Interviewer: What chemical problem does this site pose?

Designer: The target, glutaredoxin 3 from Collinsella sp. AK_207A, presents an exposed proline and phenylalanine surrounded by charged and polar groups. A binder has to cover the nonpolar surface while giving those neighbours suitable partners. All structures and outcomes here are model predictions, and none comes from an experiment.

Interviewer: The target sequence is: MTESKYTLYVLDGCPFCTKVLTYMKEHGIELPVVSITGNEAARAELVRVGGKAQCPCLFIDGKPMYESGDIVDYLAKTFA

The starting binder, a nanobody, is: QVQLQESGGGLVQAGGSLRLSCAASGTIISENETGWYRQAPGKEREFVATISSSGSTSYADSVKGRFTISRDNAKNTVYLQMNSLKPEDTAVYYCAVLQFTYYGSSVDFVYWGQGTQVTVSS

Backbone model:
Amino acid sequence: MTESKYTLYVLDGCPFCTKVLTYMKEHGIELPVVSITGNEAARAELVRVGGKAQCPCLFIDGKPMYESGDIVDYLAKTFA
Amino acid sequence: QVQLQESGGGLVQAGGSLRLSCAASGTIISENETGWYRQAPGKEREFVATISSSGSTSYADSVKGRFTISRDNAKNTVYLQMNSLKPEDTAVYYCAVLQFTYYGSSVDFVYWGQGTQVTVSS
């Protein structure tokens, strides 16, 4: 069966994004990561799908999840 | 314009406690994820604790059980209660907020305070 599609949108230098990335590295979680820094197309896609240019944002099958604490909680529950 | 002012740092003996405060203006703490980060000499700035807009808290493993993040929405202030301090907690502690803009093409970024020094002697 097709597994859920994930994409993590980040902003370079954002410590809330770094928190999520560090959690993923420490727990062996590998998901696609897209930076909006200097990338207007990525920023536009984030706004189009997520509704705002806020990072970090985890897309789960096209549904946005904002805020680093909520994202880490989700990853902990899903990839435990 | 977002401004963050940390206070409460200082010199403390190992095992002691400090409470850091981060007073904010130009942003509403209850509407934005905020947190504390720290940077020791020669090291990269690292995550310590965050509090989400919903009030959920998150901690680095190295501080879990010893540090508590909280906020007072009426004072627009975020706190970090640091107990059982260790020499390895010595760092400049920074308050950070992710401010986003609902309008236009403005890209909103993390805003930082000036930092407050915490020094834990053995």

How do they meet?

Designer: Numbering runs sequentially along each chain, without an antibody scheme. The binder's CDR3 and framework cover target Pro15 and Phe16, while CDR1 and CDR2 hydrogen-bond around target Lys19 and Glu67 to Gly69. Each variant is compared with the parent, the best design so far.

Interviewer: What does L98F do in CDR3?

Designer: Predicted binding is unchanged. Binder Leu98 rests on target Phe16 and Gln54, and the ring extends that to Leu11, Cys14 and Cys55. However, binder Ser53 loses its backbone hydrogen bond to target Glu67, which may offset the gain.

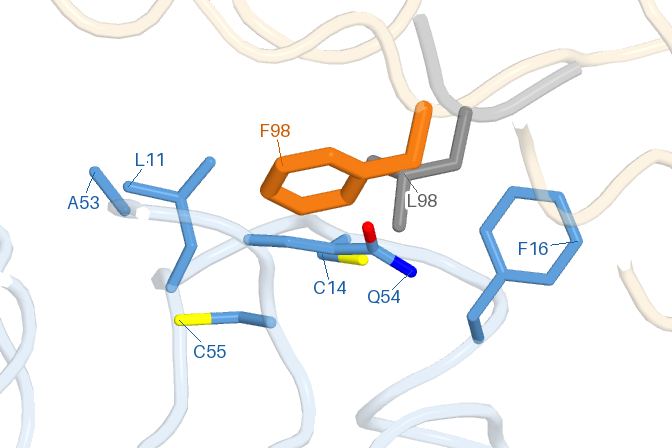
L98F beside target Leu11, Cys14, Phe16, Gln54 and Cys55, with the old side chain gray, the new one orange and target residues blue. These views use one predicted model apiece and draw its polar contacts as dashes; the description keeps to bonds found in a majority of the models.

Interviewer: And L98I?

Designer: The modelled interaction is about as strong as before. Isoleucine keeps target Phe16 but lets go of Gln54, while the backbone of binder Gly104 gains a hydrogen bond to target Arg43. Leucine stays.

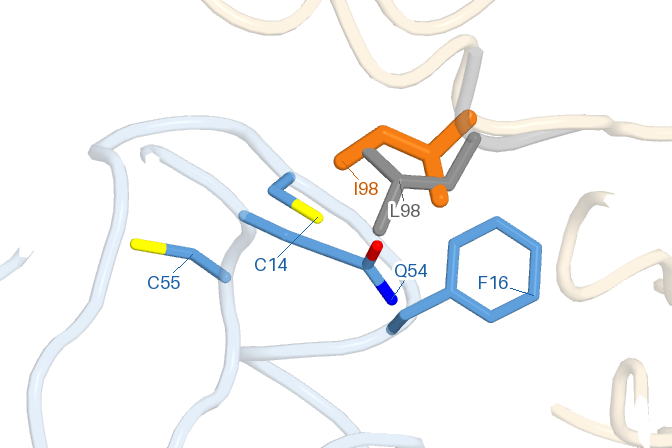
L98I with target Cys14, Phe16, Gln54 and Cys55.

Interviewer: What about F109Y, also in CDR3?

Designer: It leaves predicted binding unchanged. Binder Phe109 has no consistent partner in this parent, and tyrosine reaches target Ala53, apparently too small a surface to matter.

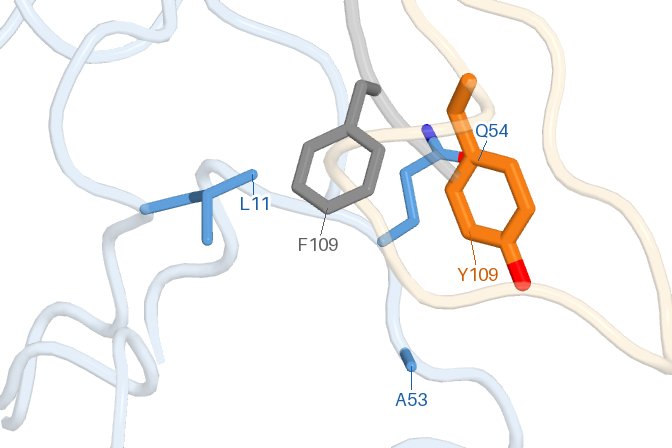
F109Y with target Leu11, Ala53 and Gln54.

Interviewer: How does S106Y fare?

Designer: The modelled interaction holds level. Binder Ser106 only grazes target Arg43, whereas tyrosine lies against Arg43 and Val47. Added contact alone does not guarantee a gain.

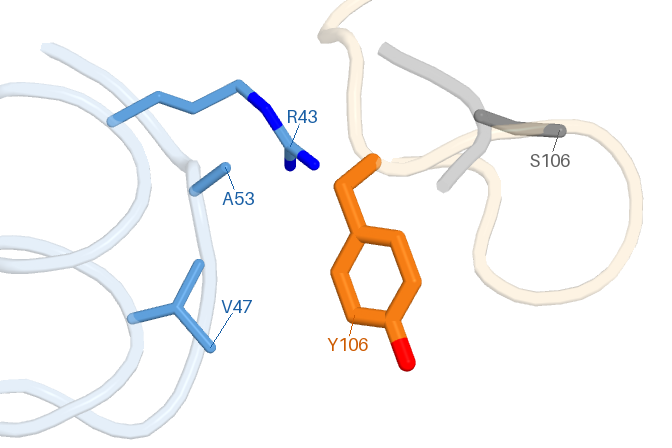
S106Y with target Arg43, Val47 and Ala53.

Interviewer: What happens with S58N in CDR2?

Designer: Predicted binding is improved, and this becomes the parent. Binder Ser58 hydrogen-bonds to target Lys19. Asparagine keeps that bond, adds one to Asp73, and fits against Lys19, Gly69 and Val72. An amide both donates and accepts, which probably suits a spot between opposite charges. Binder Ser56 also bonds to Asp73 now.

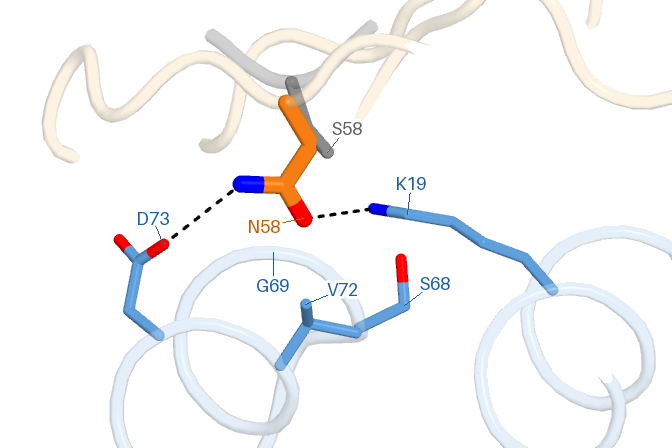
S58N with target Lys19, Gly69, Val72 and Asp73.

Interviewer: Binder Glu33, in CDR1, now sits near the like charge of target Glu67. What does E33Y do?

Designer: The modelled interaction gets weaker. Glu33 lies against target Phe16, Glu67 and Ser68, hydrogen-bonding to the Ser68 side chain and the backbone of Ser68 and Gly69. With tyrosine the binder docks differently and the ring meets Pro15. Those bonds seem to outweigh any repulsion.

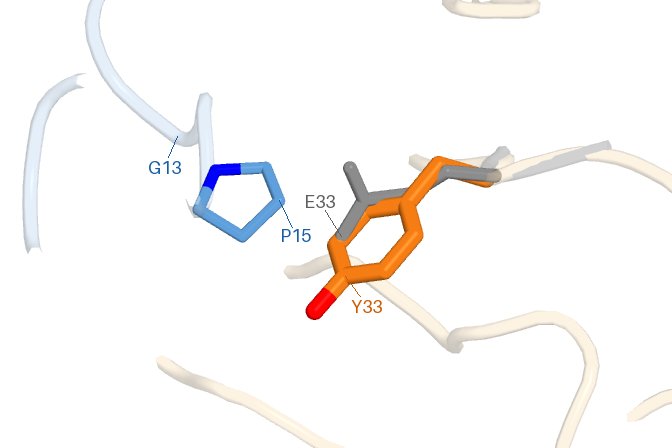
E33Y with target Gly13 and Pro15, the old binder laid onto the new pose.

Interviewer: And E33D?

Designer: Predicted binding is greatly reduced, and no reliable docking emerges. Aspartate keeps the charge but is one carbon shorter, so it plausibly cannot reach target Ser68 and Gly69.

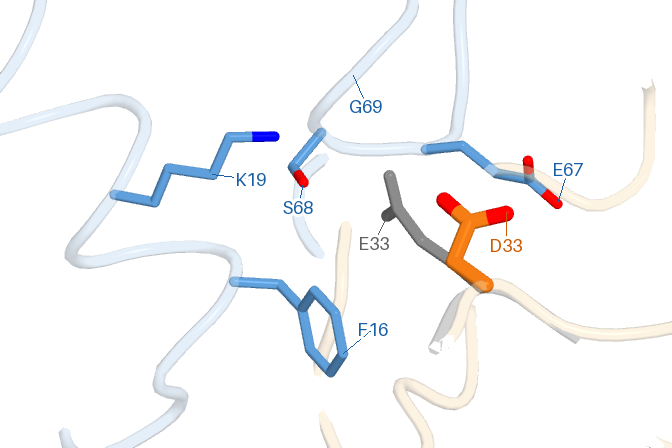
E33D laid onto the earlier design's pose, with target Phe16, Glu67, Ser68 and Gly69.

Interviewer: What comes of V97A in CDR3?

Designer: It weakens the modelled interaction. Either residue only brushes target Phe16, but binder Ser56 loses its bond to target Asp73, and binder Asp108 leaves target Gln54. Valine may support the binder's shape, so it stays.

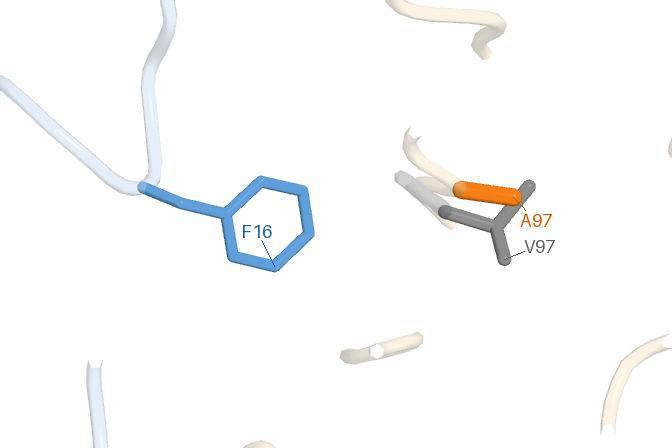
V97A with target Phe16.

Interviewer: Further along that loop, V107Y?

Designer: The modelled interaction gets stronger, and the substitution is carried forward. Binder Val107 skims target Arg43 in the parent, and tyrosine skims Asp12 instead. Such faint contacts do not explain the gain.

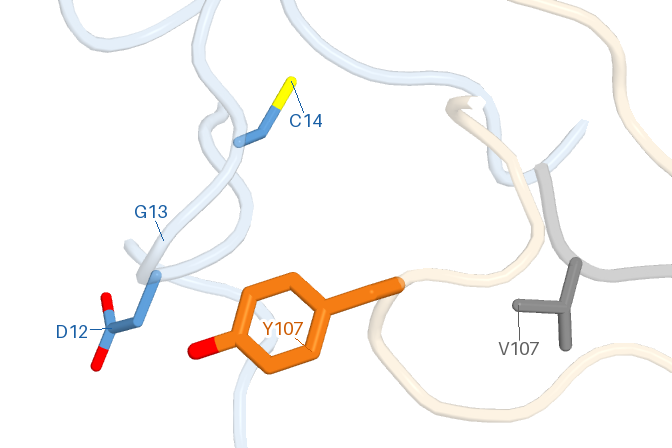
V107Y with target Asp12, Gly13 and Cys14, the old binder laid onto the new pose.

Interviewer: What about L98I+F100W?

Designer: Predicted binding is improved, and both enter the parent. Binder position 98 still touches target Phe16 and Gln54. Phe100 has no stable contact by now, while tryptophan spreads over target Lys52, Ala53 and Gln54. Binder Tyr37 also gains target Phe16, and Tyr107 bonds to target Glu40. The broad indole may suit that loop, but it is never tested alone, so credit belongs to the pair.

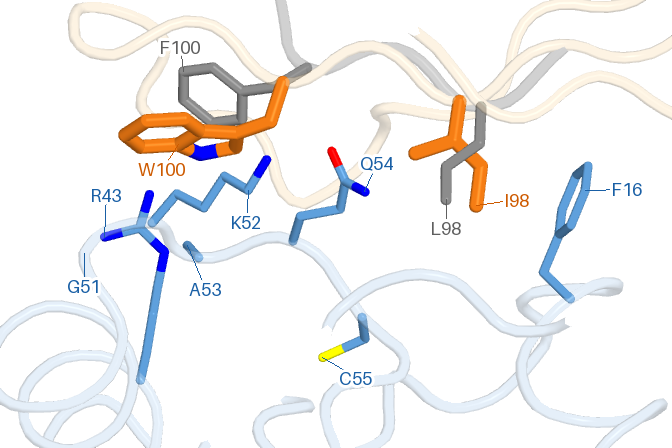
L98I+F100W with target Phe16, Lys52, Ala53 and Gln54.

Interviewer: And S106H?

Designer: No real change appears in predicted binding. Histidine gives up serine's glancing contact with target Arg43 and finds no lasting replacement. This position seems to contribute little.

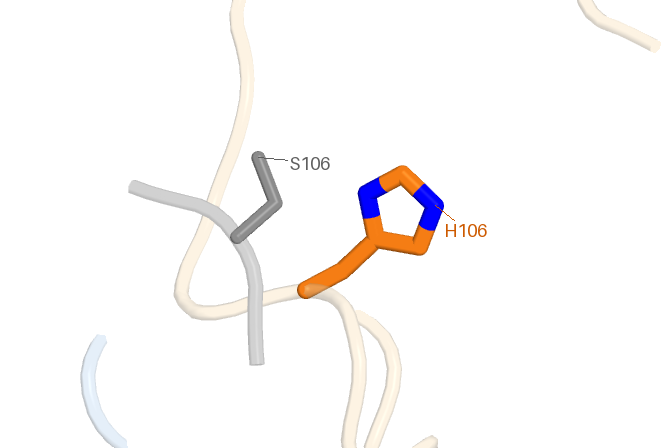
S106H, with no target residue close enough to be drawn.

Interviewer: What does I98V do?

Designer: It strengthens the modelled interaction and gives a new parent. Valine meets target Phe16 and Gln54 just as isoleucine does, and binder Val110 slips off target Pro15. A smaller side chain might let the loop settle, but the contacts offer no clear reason.

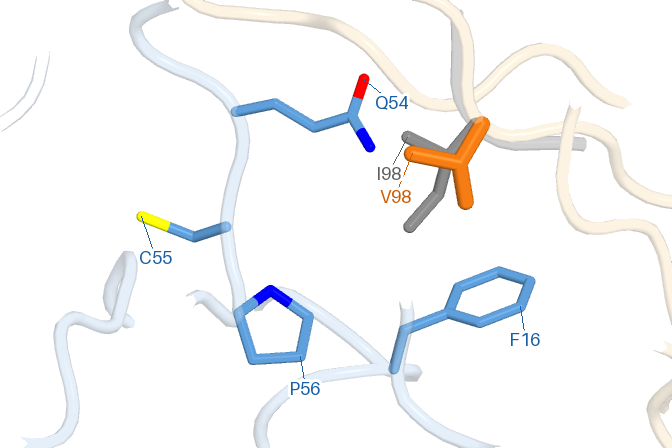
I98V with target Phe16, Gln54, Cys55 and Pro56.

Interviewer: How does S54G+W100R turn out?

Designer: The modelled interaction gets much weaker. Glycine loses binder Ser54's hydrogen bond to target Asp70. Arginine loses Trp100's cover of target Lys52 to Gln54 and its backbone bond to Gln54. Binder Ser52 and Ser56 also release target Asp70 and Asp73. Both loops suffer, so neither substitution can be singled out.

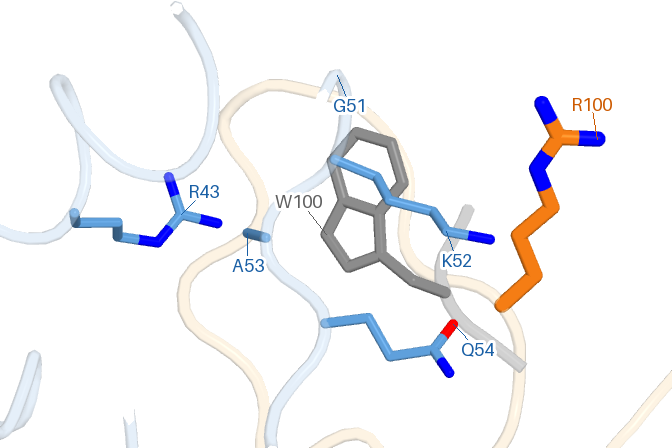
W100R with target Arg43, Lys52, Ala53 and Gln54.

Interviewer: And S54D+N58D, both in CDR2?

Designer: Predicted binding is sharply reduced. Binder Asp54 puts a negative charge beside target Asp70, where serine made a hydrogen bond. Binder Asp58 forms a salt bridge with target Lys19 but loses Asp73, Gly69 and Val72, and the bonds from binder Ser52 and Ser56 go too. This acidic stretch probably favors neutral donors, though the two effects are not separated.

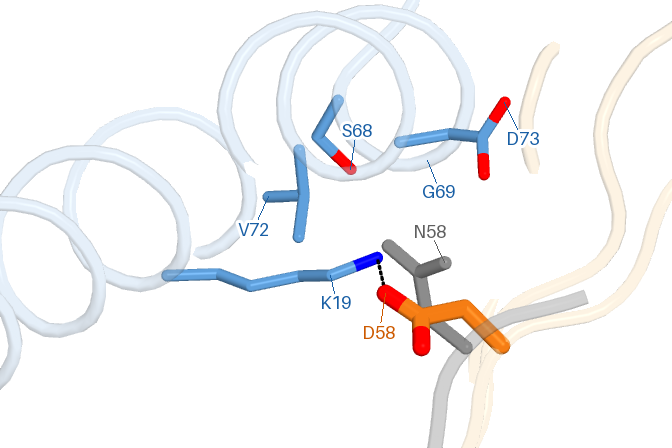
N58D with target Lys19, Gly69, Val72 and Asp73.

Interviewer: What about Q99E in CDR3?

Designer: Predicted binding is essentially unchanged. Either residue is at the fringe of target Gln54, so the charge seems to have little to act on. Binder Tyr107 picks up target Ile36, but the parent stands.

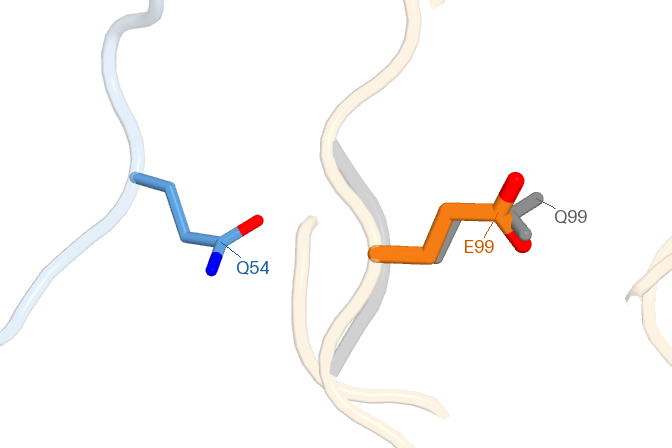
Q99E with target Gln54.

Interviewer: What follows from T50E+S53N in CDR2?

Designer: A far weaker modelled interaction, without a dependable pose. In the parent, binder Thr50 sits against target Phe16 and Lys19 and bonds to the lysine, while Ser53 bonds to target Glu67 through both backbone and side chain. Larger residues may crowd these spots, but either could be responsible.

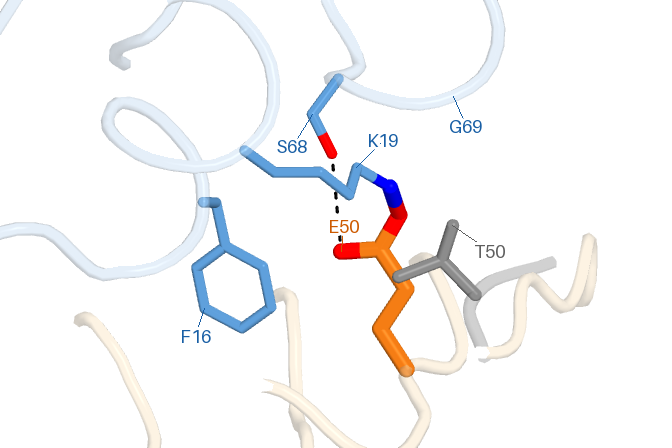
T50E with target Phe16, Lys19, Ser68 and Gly69.

Interviewer: And E33S+F109W?

Designer: Predicted binding is heavily reduced, and the placement is again uncertain. Serine is probably too short for binder Glu33's bonds to target Ser68 and Gly69. Binder Phe109 now nestles among target Leu11, Ala53, Gln54 and Cys55, where tryptophan might not fit. The result matches the other losses at position 33, but cannot judge tryptophan alone.

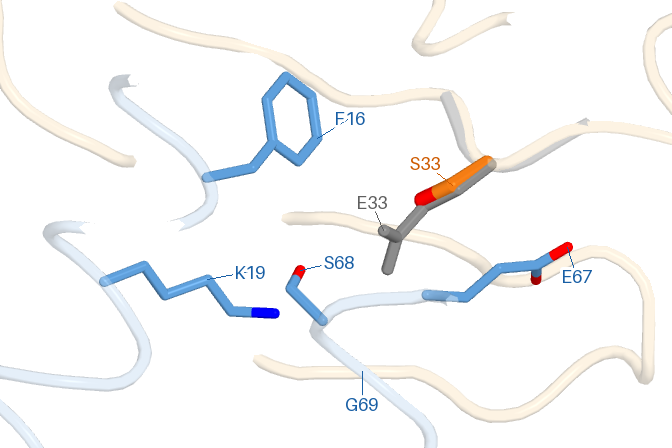
E33S laid onto the earlier design's pose, with target Phe16, Glu67, Ser68 and Gly69.

Interviewer: What does T57Y do in CDR2?

Designer: The modelled interaction stays much the same. Binder Thr57 makes no regular contact, and tyrosine hardly reaches target Asp73. A new bond from binder Ser56 to target Asp70 brings no evident benefit, and threonine stays.

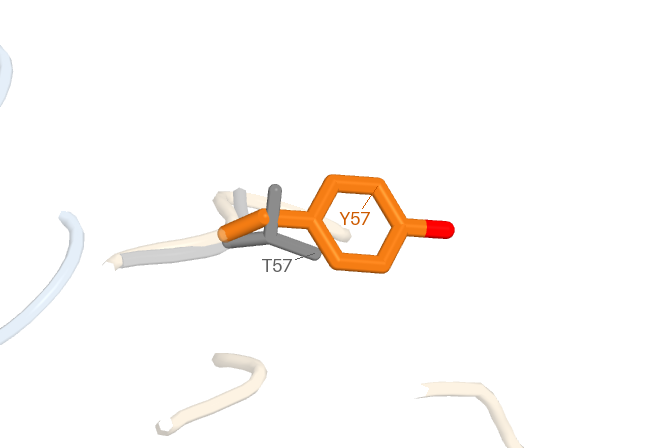
T57Y, with no target residue close enough to be drawn.

Interviewer: And S53R?

Designer: Predicted binding is reduced by a wide margin. Arginine keeps the backbone bond to target Glu67 and replaces serine's side-chain bond with a salt bridge. But binder Ser54 loses target Asp70, Tyr107 loses target Arg43, and Phe109 loses target Ala53. The bulk may shift the binder, costing more than the charge pair returns.

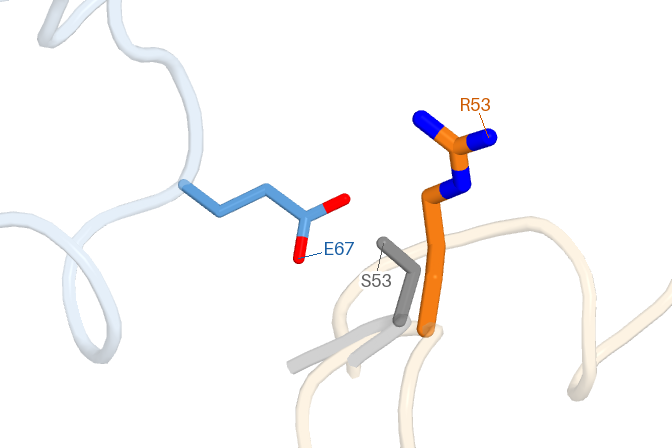
S53R with target Glu67.

Interviewer: Which design is best overall?

Designer: The one carrying S58N+L98V+F100W+V107Y. Its predicted binding is greatly improved over the start, and its interface is modelled with confidence.

Its sequence is: QVQLQESGGGLVQAGGSLRLSCAASGTIISENETGWYRQAPGKEREFVATISSSGSTNYADSVKGRFTISRDNAKNTVYLQMNSLKPEDTAVYYCAVVQWTYYGSSYDFVYWGQGTQVTVSS

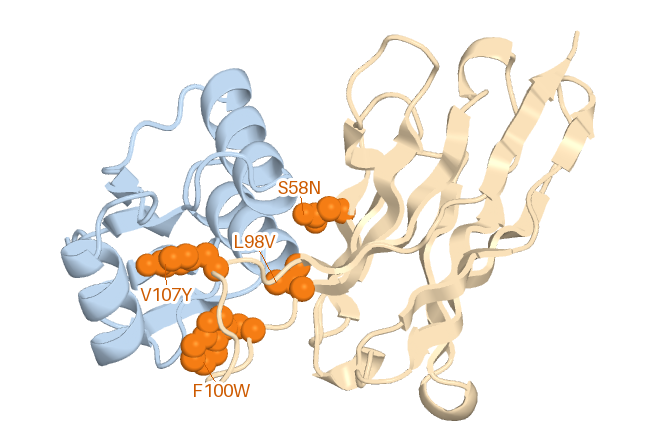
The whole final complex, target pale blue and binder pale orange, with side chains that differ from the start as orange spheres.

Interviewer: So what does this target want from a binder?

Designer: The predictions favor nonpolar cover for target Pro15 and Phe16, supplied by binder Tyr37, Ala96, Val98, Val110 and Trp112, with compact valine preferred to isoleucine at 98. They favor aromatic residues in CDR3: Trp100 and Phe109 around target Ala53 and Gln54, and Tyr107 by target Arg43. Valine at 97 seems to help indirectly.

On the polar side, they favor glutamate at binder position 33, long enough to reach target Ser68 and Gly69. CDR2 does best with small, neutral hydrogen-bonding residues: Thr50 for target Lys19, serines at 52, 53, 54 and 56 for target Glu67, Asp70 and Asp73, and Asn58 between target Lys19 and Asp73.

They argue against replacing Glu33, adding acids or bulk at CDR2's contact positions, and accepting a salt bridge at the expense of the surrounding hydrogen bonds. The substitutions tried at binder positions 57, 99 and 106 make little predicted difference.